# Side-chain swaps at a nanobody interface with a response regulator

The target was a probable response regulator from Gammaproteobacteria.

Target sequence: MMSEHQELNILLVEDDDIDAKAVIRGFKKLKLVNPIVRASNGQEALDILLGNNSKVSITKPYIILLDINMPVMGGIEFLTLVREDPALKGAIIFVLTTSDVDADRVSAYQNNIAGYILKSNVGDGFKEVVSLVEKFSRLVILPK

Starting nanobody, numbered sequentially: EVQLVESGGGLVQAGGSLRLSCVASGITYGIYYMAWYRQPPGNERDWVATIGEEVTVYADSVKGRFTVSRDNAKNTLYLQMNSLEPEDTATYYCWDFRNRIWGQGTLVTVSS

In silico complex, binder last:
Amino acid sequence: MMSEHQELNILLVEDDDIDAKAVIRGFKKLKLVNPIVRASNGQEALDILLGNNSKVSITKPYIILLDINMPVMGGIEFLTLVREDPALKGAIIFVLTTSDVDADRVSAYQNNIAGYILKSNVGDGFKEVVSLVEKFSRLVILPK
Amino acid sequence: EVQLVESGGGLVQAGGSLRLSCVASGITYGIYYMAWYRQPPGNERDWVATIGEEVTVYADSVKGRFTVSRDNAKNTLYLQMNSLEPEDTATYYCWDFRNRIWGQGTLVTVSS
Repeated sequence: MMSEHQELNILLVEDDDIDAKAVIRGFKKLKLVNPIVRASNGQEALDILLGNNSKVSITKPYIILLDINMPVMGGIEFLTLVREDPALKGAIIFVLTTSDVDADRVSAYQNNIAGYILKSNVGDGFKEVVSLVEKFSRLVILPK
Repeated sequence: EVQLVESGGGLVQAGGSLRLSCVASGITYGIYYMAWYRQPPGNERDWVATIGEEVTVYADSVKGRFTVSRDNAKNTLYLQMNSLEPEDTATYYCWDFRNRIWGQGTLVTVSS
């Protein structure tokens, strides 16, 4: 296969500006050109995915990096709504969060996430998550 | 075909109350995942509230003043708006997540 990867868009759902900027910088440091769209809560993320945001859009293929603990609409409510939507239910979602509560992990996996990642485990500047996403996008064929 | 029709808008004094309705026609499965949005004059459409099967979430600007409810026997979504402020002036729309449709909107004007 040629080194041409599918253009993979990233929806980063993260209310903490420091963490969101760190993830974005991590992509830039590895020279990854994946477009990153940020949402600050679950409802903003849904608006972007549904085309209800006039300023920001995202197109397939995409993956979602999702924090659980957010104001307004948390990650579990967001997951539930995404999995009920026929056009969104196949979305590939990695949870990236500070929450180590077993109930959150169980609920997330019941909503068919691809992985549950603790922010404490990802190293400086989120480089391990950025590397995981790069390898995932290179090795995995996503539906269009 | 599913259609959404909002009603109940009008002119109200600051501090007053209104109840908006969104009637869904052509639905056989109930109105479980719905939202209210509003568009202030000359501005973008803003999210107001979302009602899911077991959870309801509100924008910070309306929390404590607005309440969403539904009556599945009538396929009607409600927005009870209390303690209205001039900043609440907007056209209010309901949105159906499953069918990806908007209603036509109902205008609420809050005078000071």

Every structure and effect here was predicted by a model, with nothing measured in a lab.

## CDR2 and CDR3 at target Leu81 and Leu50

The first variant, Thr50Leu + Trp95Ser, changed a CDR2 threonine resting on target Leu81 and a CDR3 tryptophan lying against target Asn52. It scored below the starting nanobody, which remained the working design. The model could not place it reliably; crowding by leucine or the missing tryptophan ring might have been responsible.

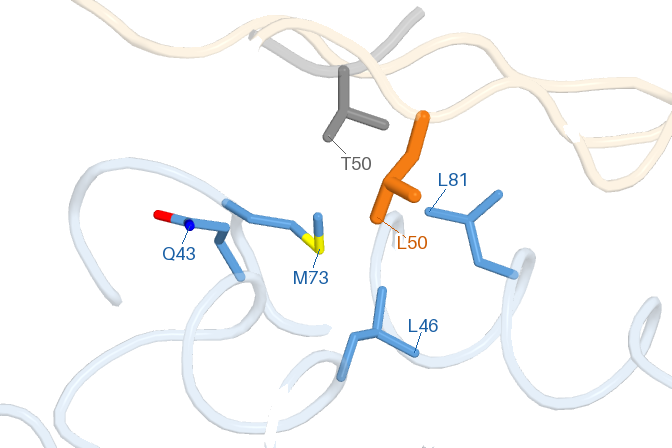
Thr50Leu, with the old side chain in gray, the new in orange, and target Gln43, Leu46, Met73 and Leu81 in blue. In every panel, a dashed line is a polar contact in that particular model; the text goes by what most predictions agree on, which may be fewer bonds.

In CDR3, Phe97Leu + Arg98Gly replaced a ring packed against target Leu50 and an arginine that grazed target Glu84. The pair was predicted to be tolerated, but was not kept. Leu97 still met target Leu50 and Gly98 had no stable partner, suggesting that the arginine contributed little.

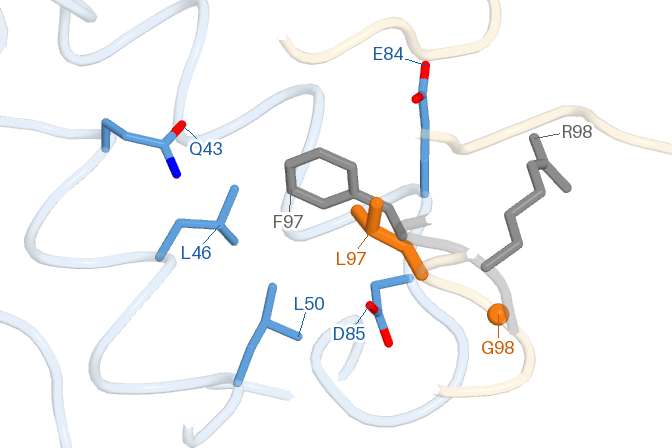
Phe97Leu + Arg98Gly near target Leu50, Glu84 and Asp85.

Tyr58Ser + Phe97Trp shortened a CDR2 residue that brushed target Val72 and enlarged the ring on target Leu50. Computed binding went down. No dependable arrangement emerged, perhaps because tryptophan needed more room than the site offered.

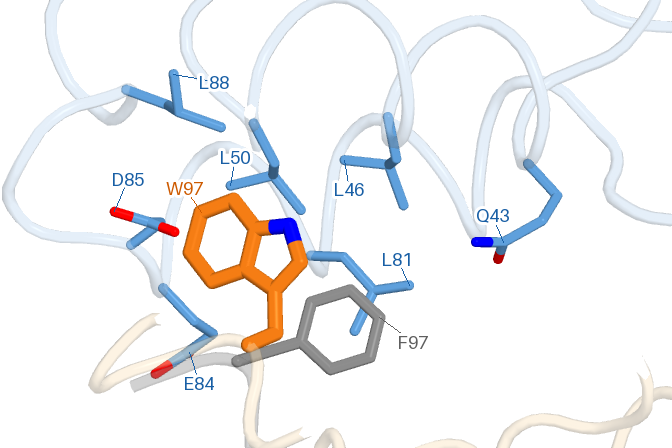
Phe97Trp overlaid on the earlier pose, near target Leu46, Leu50 and Leu81.

## Around target Leu81, Glu84 and Asp85

Tyr33Arg + Thr50Ile altered two residues touching target Leu81, with CDR1's Tyr33 also lying against target Glu84. The variant was less likely to bind, by the model. Its placement was uncertain. Arginine can pair with glutamate, but its charge may have suited the neighboring leucine poorly.

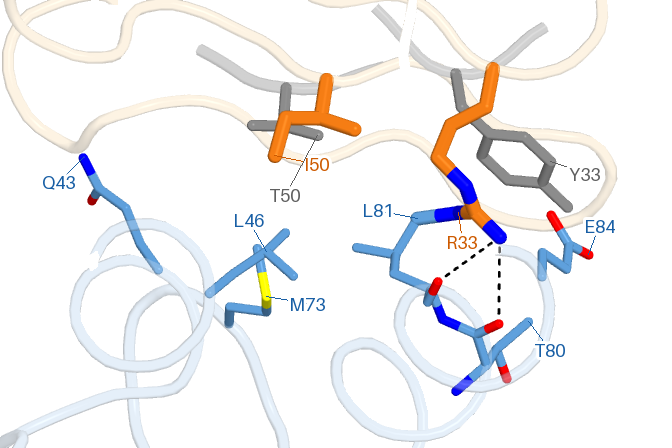
Tyr33Arg + Thr50Ile beside target Met73, Leu81 and Glu84.

Val55Ala + Arg100Leu trimmed a CDR2 contact with target Glu77 and removed a CDR3 arginine that leaned on target Leu50 and formed a salt bridge with target Asp85. This was computed to be unfavorable. The new contacts were unclear, though alanine offers less packing surface and leucine cannot replace arginine's polar bonds.

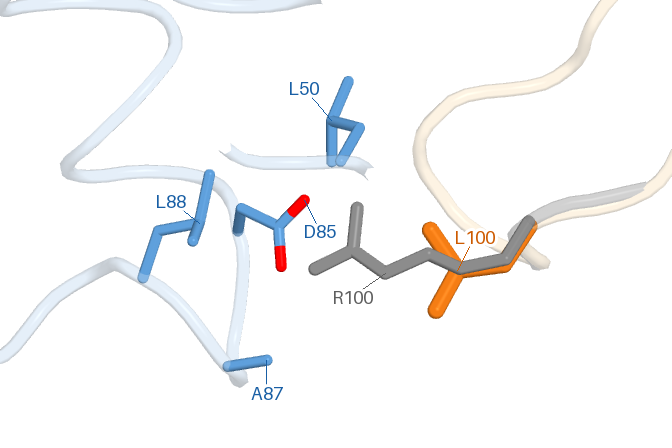
Arg100Leu overlaid on the earlier pose, near target Leu50 and Asp85.

## From target Val72 to Leu50 and Asn52

Tyr58Asp + Phe97Leu revisited the light touch on target Val72 and the ring against target Leu50. It scored below the working design, and the model found no convincing fit. Since Leu97 had been tolerated in another pairing, suspicion fell on placing a charged aspartate near a nonpolar valine.

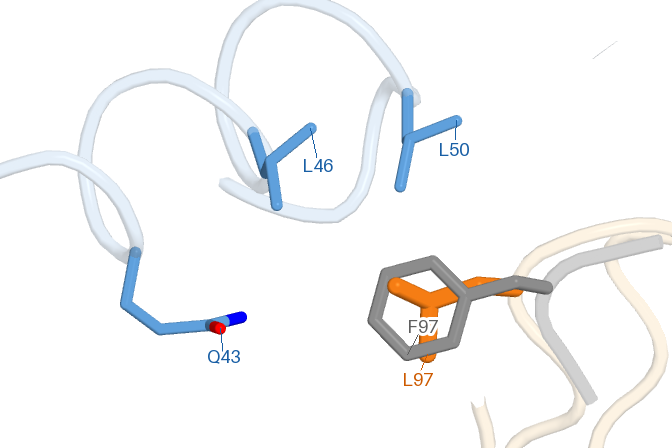
Phe97Leu overlaid on the earlier pose, near target Gln43, Leu46 and Leu50.

Next, Thr50Ile + Arg100Lys changed the threonine on target Leu81 and the arginine spanning target Leu50 and Asp85. The swaps were predicted to be damaging, and the geometry was left unresolved. Lysine kept the charge but lacked arginine's broad hydrogen-bonding tip, while isoleucine gave up a hydroxyl; either could have mattered.

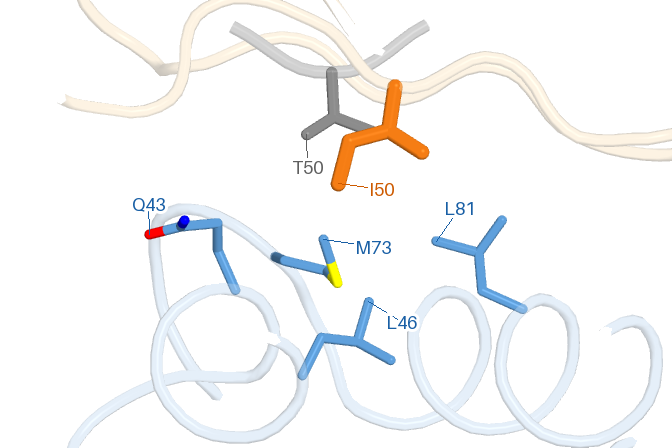
Thr50Ile among target Gln43, Leu46, Met73 and Leu81.

With Trp95Ser + Arg100Leu, CDR3 exchanged its ring on target Asn52 and its arginine at target Leu50 and Asp85 for smaller residues. Computed binding fell, with no trustworthy structure to explain why. Both swaps had appeared in earlier unfavorable pairs, but neither had been tested alone.

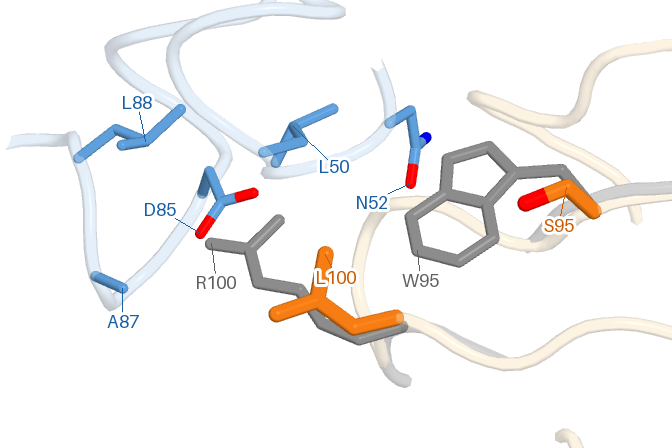
Trp95Ser + Arg100Leu overlaid on the earlier pose, near target Leu50, Asn52 and Asp85.

## Target Met73 and the neighboring helix

Val57Lys + Phe97Tyr put a charge where CDR2 met target Met73 and added a hydroxyl to the ring on target Leu50. By the model, this variant was less likely to bind. It could not be positioned with confidence, possibly because lysine was a poor partner for nonpolar methionine.

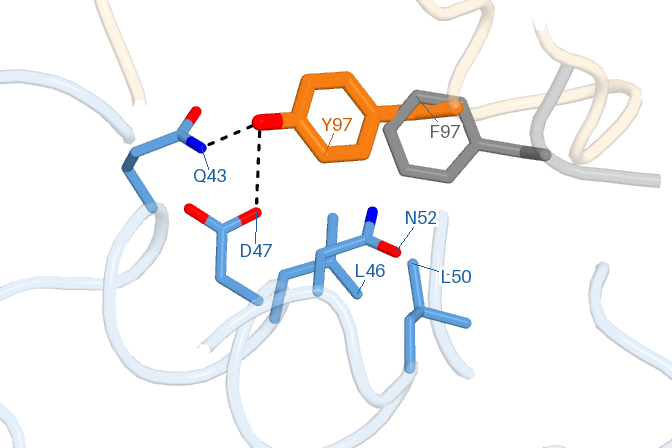
Phe97Tyr near target Gln43, Asp47, Leu50 and Asn52.

Within CDR2, Val55Ile + Tyr58Ser enlarged the valine on target Glu77 and shortened the tyrosine skimming target Val72. It scored about level with the working design and was not adopted. Ile55 lay against target Thr80 and Leu81, while Ser58 still skimmed the valine. This tolerance made tryptophan the likelier problem in Tyr58Ser + Phe97Trp.

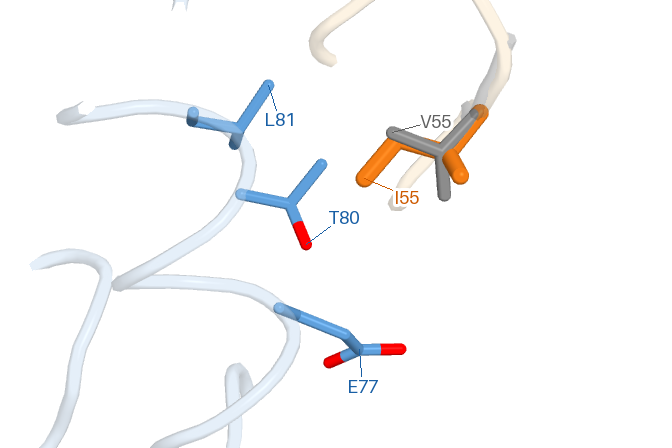
Val55Ile near target Glu77, Thr80 and Leu81, with the old binder overlaid on the new pose.

Tyr33Arg + Arg98Ser replaced the ring on target Leu81 and Glu84, along with the arginine that just reached that glutamate. The combination was computed to be unfavorable and yielded no reliable contacts. Both variants carrying Arg33 had now fared poorly, hinting that it was ill suited here.

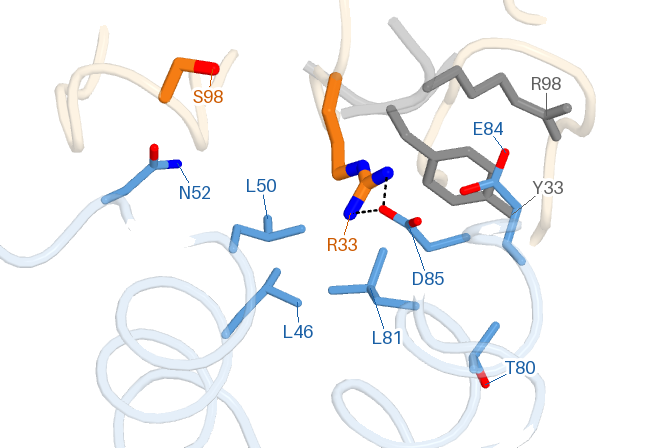
Tyr33Arg + Arg98Ser near target Leu81, Glu84 and Asp85.

Thr50Ser + Tyr58Asp took a methyl group from the residue on target Leu81 and replaced the tyrosine at the edge of target Val72. Computed binding dropped, and the complex was poorly defined. Asp58 was again a suspect, although thinner packing by serine could also have contributed.

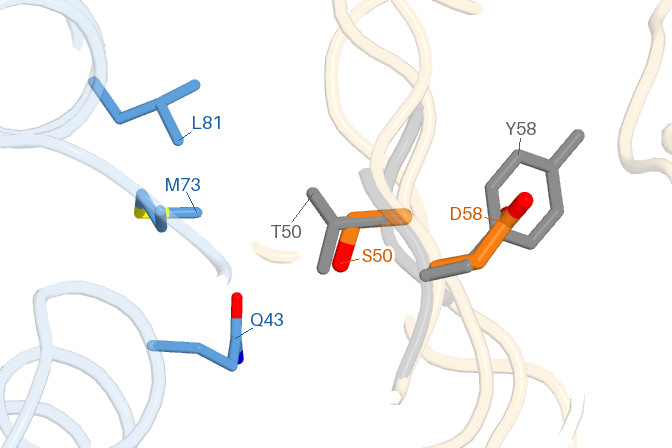
Thr50Ser + Tyr58Asp overlaid on the earlier pose, near target Gln43, Met73 and Leu81.

## The helix end at target Glu84 and Asp85

Tyr33Asp + Arg100Ser changed the tyrosine against target Leu81 and Glu84 and the arginine against target Leu50 and Asp85. It was predicted to be damaging. The model settled on no clear orientation, but adding an acid and removing a base near two target acids plausibly caused repulsion.

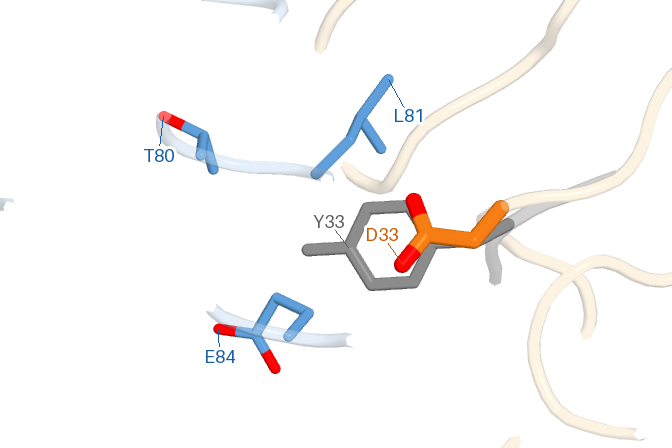
Tyr33Asp overlaid on the earlier pose, near target Thr80, Leu81 and Glu84.

Tyr33Ile + Glu54Ser exchanged that same tyrosine on target Leu81 and Glu84, plus a CDR2 glutamate with no lasting target contact. The variant scored far above the working design and replaced it.

Ile33 nestled against target Leu81 and Asp85, and Ser54 hydrogen-bonded to target Glu84 through both backbone and side chain. Elsewhere, the binder's Phe97 reached target Leu46, and its Arg100 traded the salt bridge to target Asp85 for a hydrogen bond to the backbone of target Leu50. A compact hydrophobic residue may have allowed a closer fit, while serine offered the target glutamate a donor in place of a like charge. Neither swap could be credited alone.

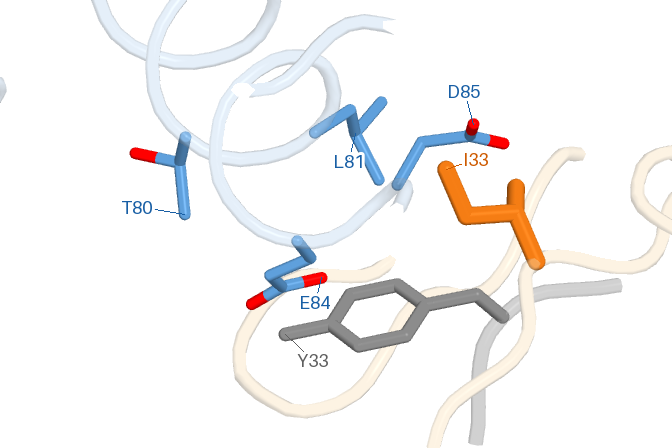
Tyr33Ile beside target Thr80, Leu81, Glu84 and Asp85.

On this new background, Gly52Asp + Ser54His changed a CDR2 glycine lightly touching target Leu81 and Glu84, and the serine bonded to that glutamate. Computed binding went down sharply, and no credible pose remained. Aspartate may have brought bulk and negative charge too near target Glu84, and histidine may have disrupted the bonds serine had made.

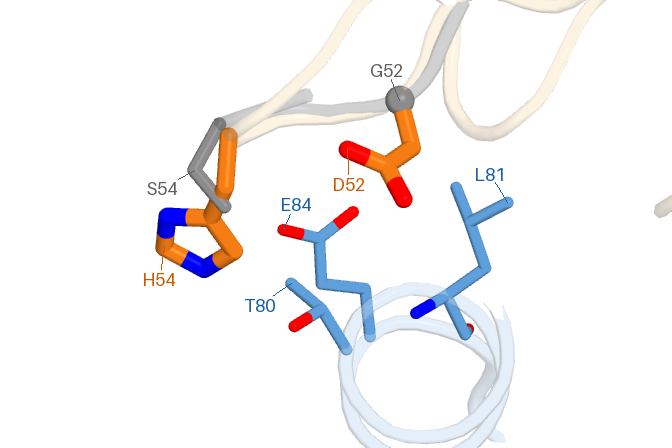
Gly52Asp + Ser54His overlaid on the earlier pose, near target Thr80, Leu81 and Glu84.

## CDR3 along target Gln43 to Asn52

Trp95Ile + Phe97Tyr replaced the tryptophan on target Asn52 and the phenylalanine now touching target Leu46 and Leu50. The pair was predicted to be advantageous and was carried forward.

Tyr97 hydrogen-bonded to target Gln43 and Asp47 while lying against target Leu50 and Asn52; Ile95 only grazed that asparagine. Target Asn52 gained a hydrogen bond from framework Trp102 and lost one from framework Tyr37. The binder's Thr50 regained packing against target Leu81, and its Arg100 stopped packing against target Leu50.

Tyrosine probably suited this mixed surface by offering both a ring and a hydroxyl. Its poorer showing in Val57Lys + Phe97Tyr could have reflected the lysine, the bulky Trp95 or the earlier background.

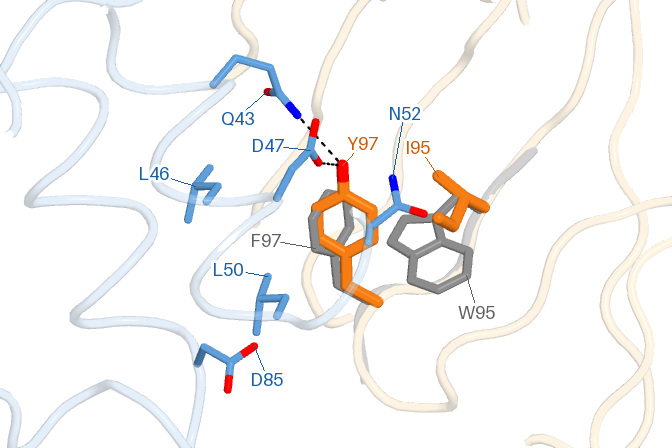
Trp95Ile + Phe97Tyr near target Gln43, Asp47, Leu50 and Asn52.

## CDR1 and CDR2 over target Leu81

Ile33Tyr + Val55Gln restored tyrosine where isoleucine met target Leu81 and Asp85, and put a polar residue where valine now met target Thr80 and Leu81. By the model, the variant was far less likely to bind. Its contacts could not be assigned, but the result fitted a preference for compact, nonpolar side chains around target Leu81.

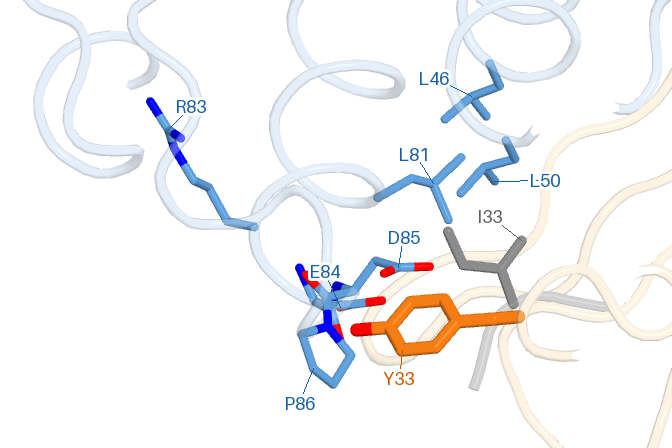
Ile33Tyr overlaid on the earlier pose, near target Leu81, Glu84 and Asp85.

## The whole interface

The best design overall carried Tyr33Ile + Glu54Ser + Trp95Ile + Phe97Tyr. It scored far above the start, and its interface was predicted with moderate confidence.

Final sequence: EVQLVESGGGLVQAGGSLRLSCVASGITYGIYIMAWYRQPPGNERDWVATIGESVTVYADSVKGRFTVSRDNAKNTLYLQMNSLEPEDTATYYCIDYRNRIWGQGTLVTVSS

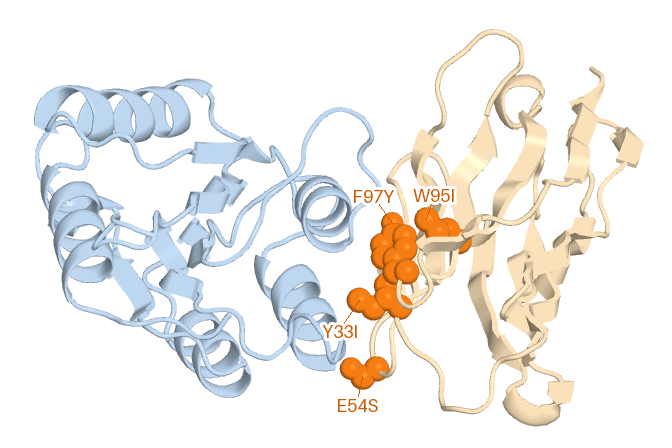
The final complex, with the target in pale blue, the binder in pale orange and the changed side chains as orange spheres.

Around target Leu81, the predictions favored compact, branched binder residues: isoleucine at 33, threonine at 50, and valine or isoleucine at 55. Facing target Glu84, they favored a small hydrogen-bond donor at 54, with glycine retained at 52. Along target Gln43 to Asn52, they favored a hydroxyl-bearing ring at 97 together with isoleucine at 95, and arginine at 100 to reach the backbone of target Leu50.

Unchanged binder residues supplied further support. Framework Tyr37 and Trp47 bonded to target Gln43, Trp102 held target Asn52, and nonpolar Val57 covered target Met73 and Glu77.

The predictions disfavored variants with charge at binder positions 33 or 57, aspartate at 52 or 58, histidine at 54, alanine or glutamine at 55, serine at 95, tryptophan at 97, or any tested replacement of Thr50 or Arg100. Because every swap came in a pair, these single-position preferences remain inferences.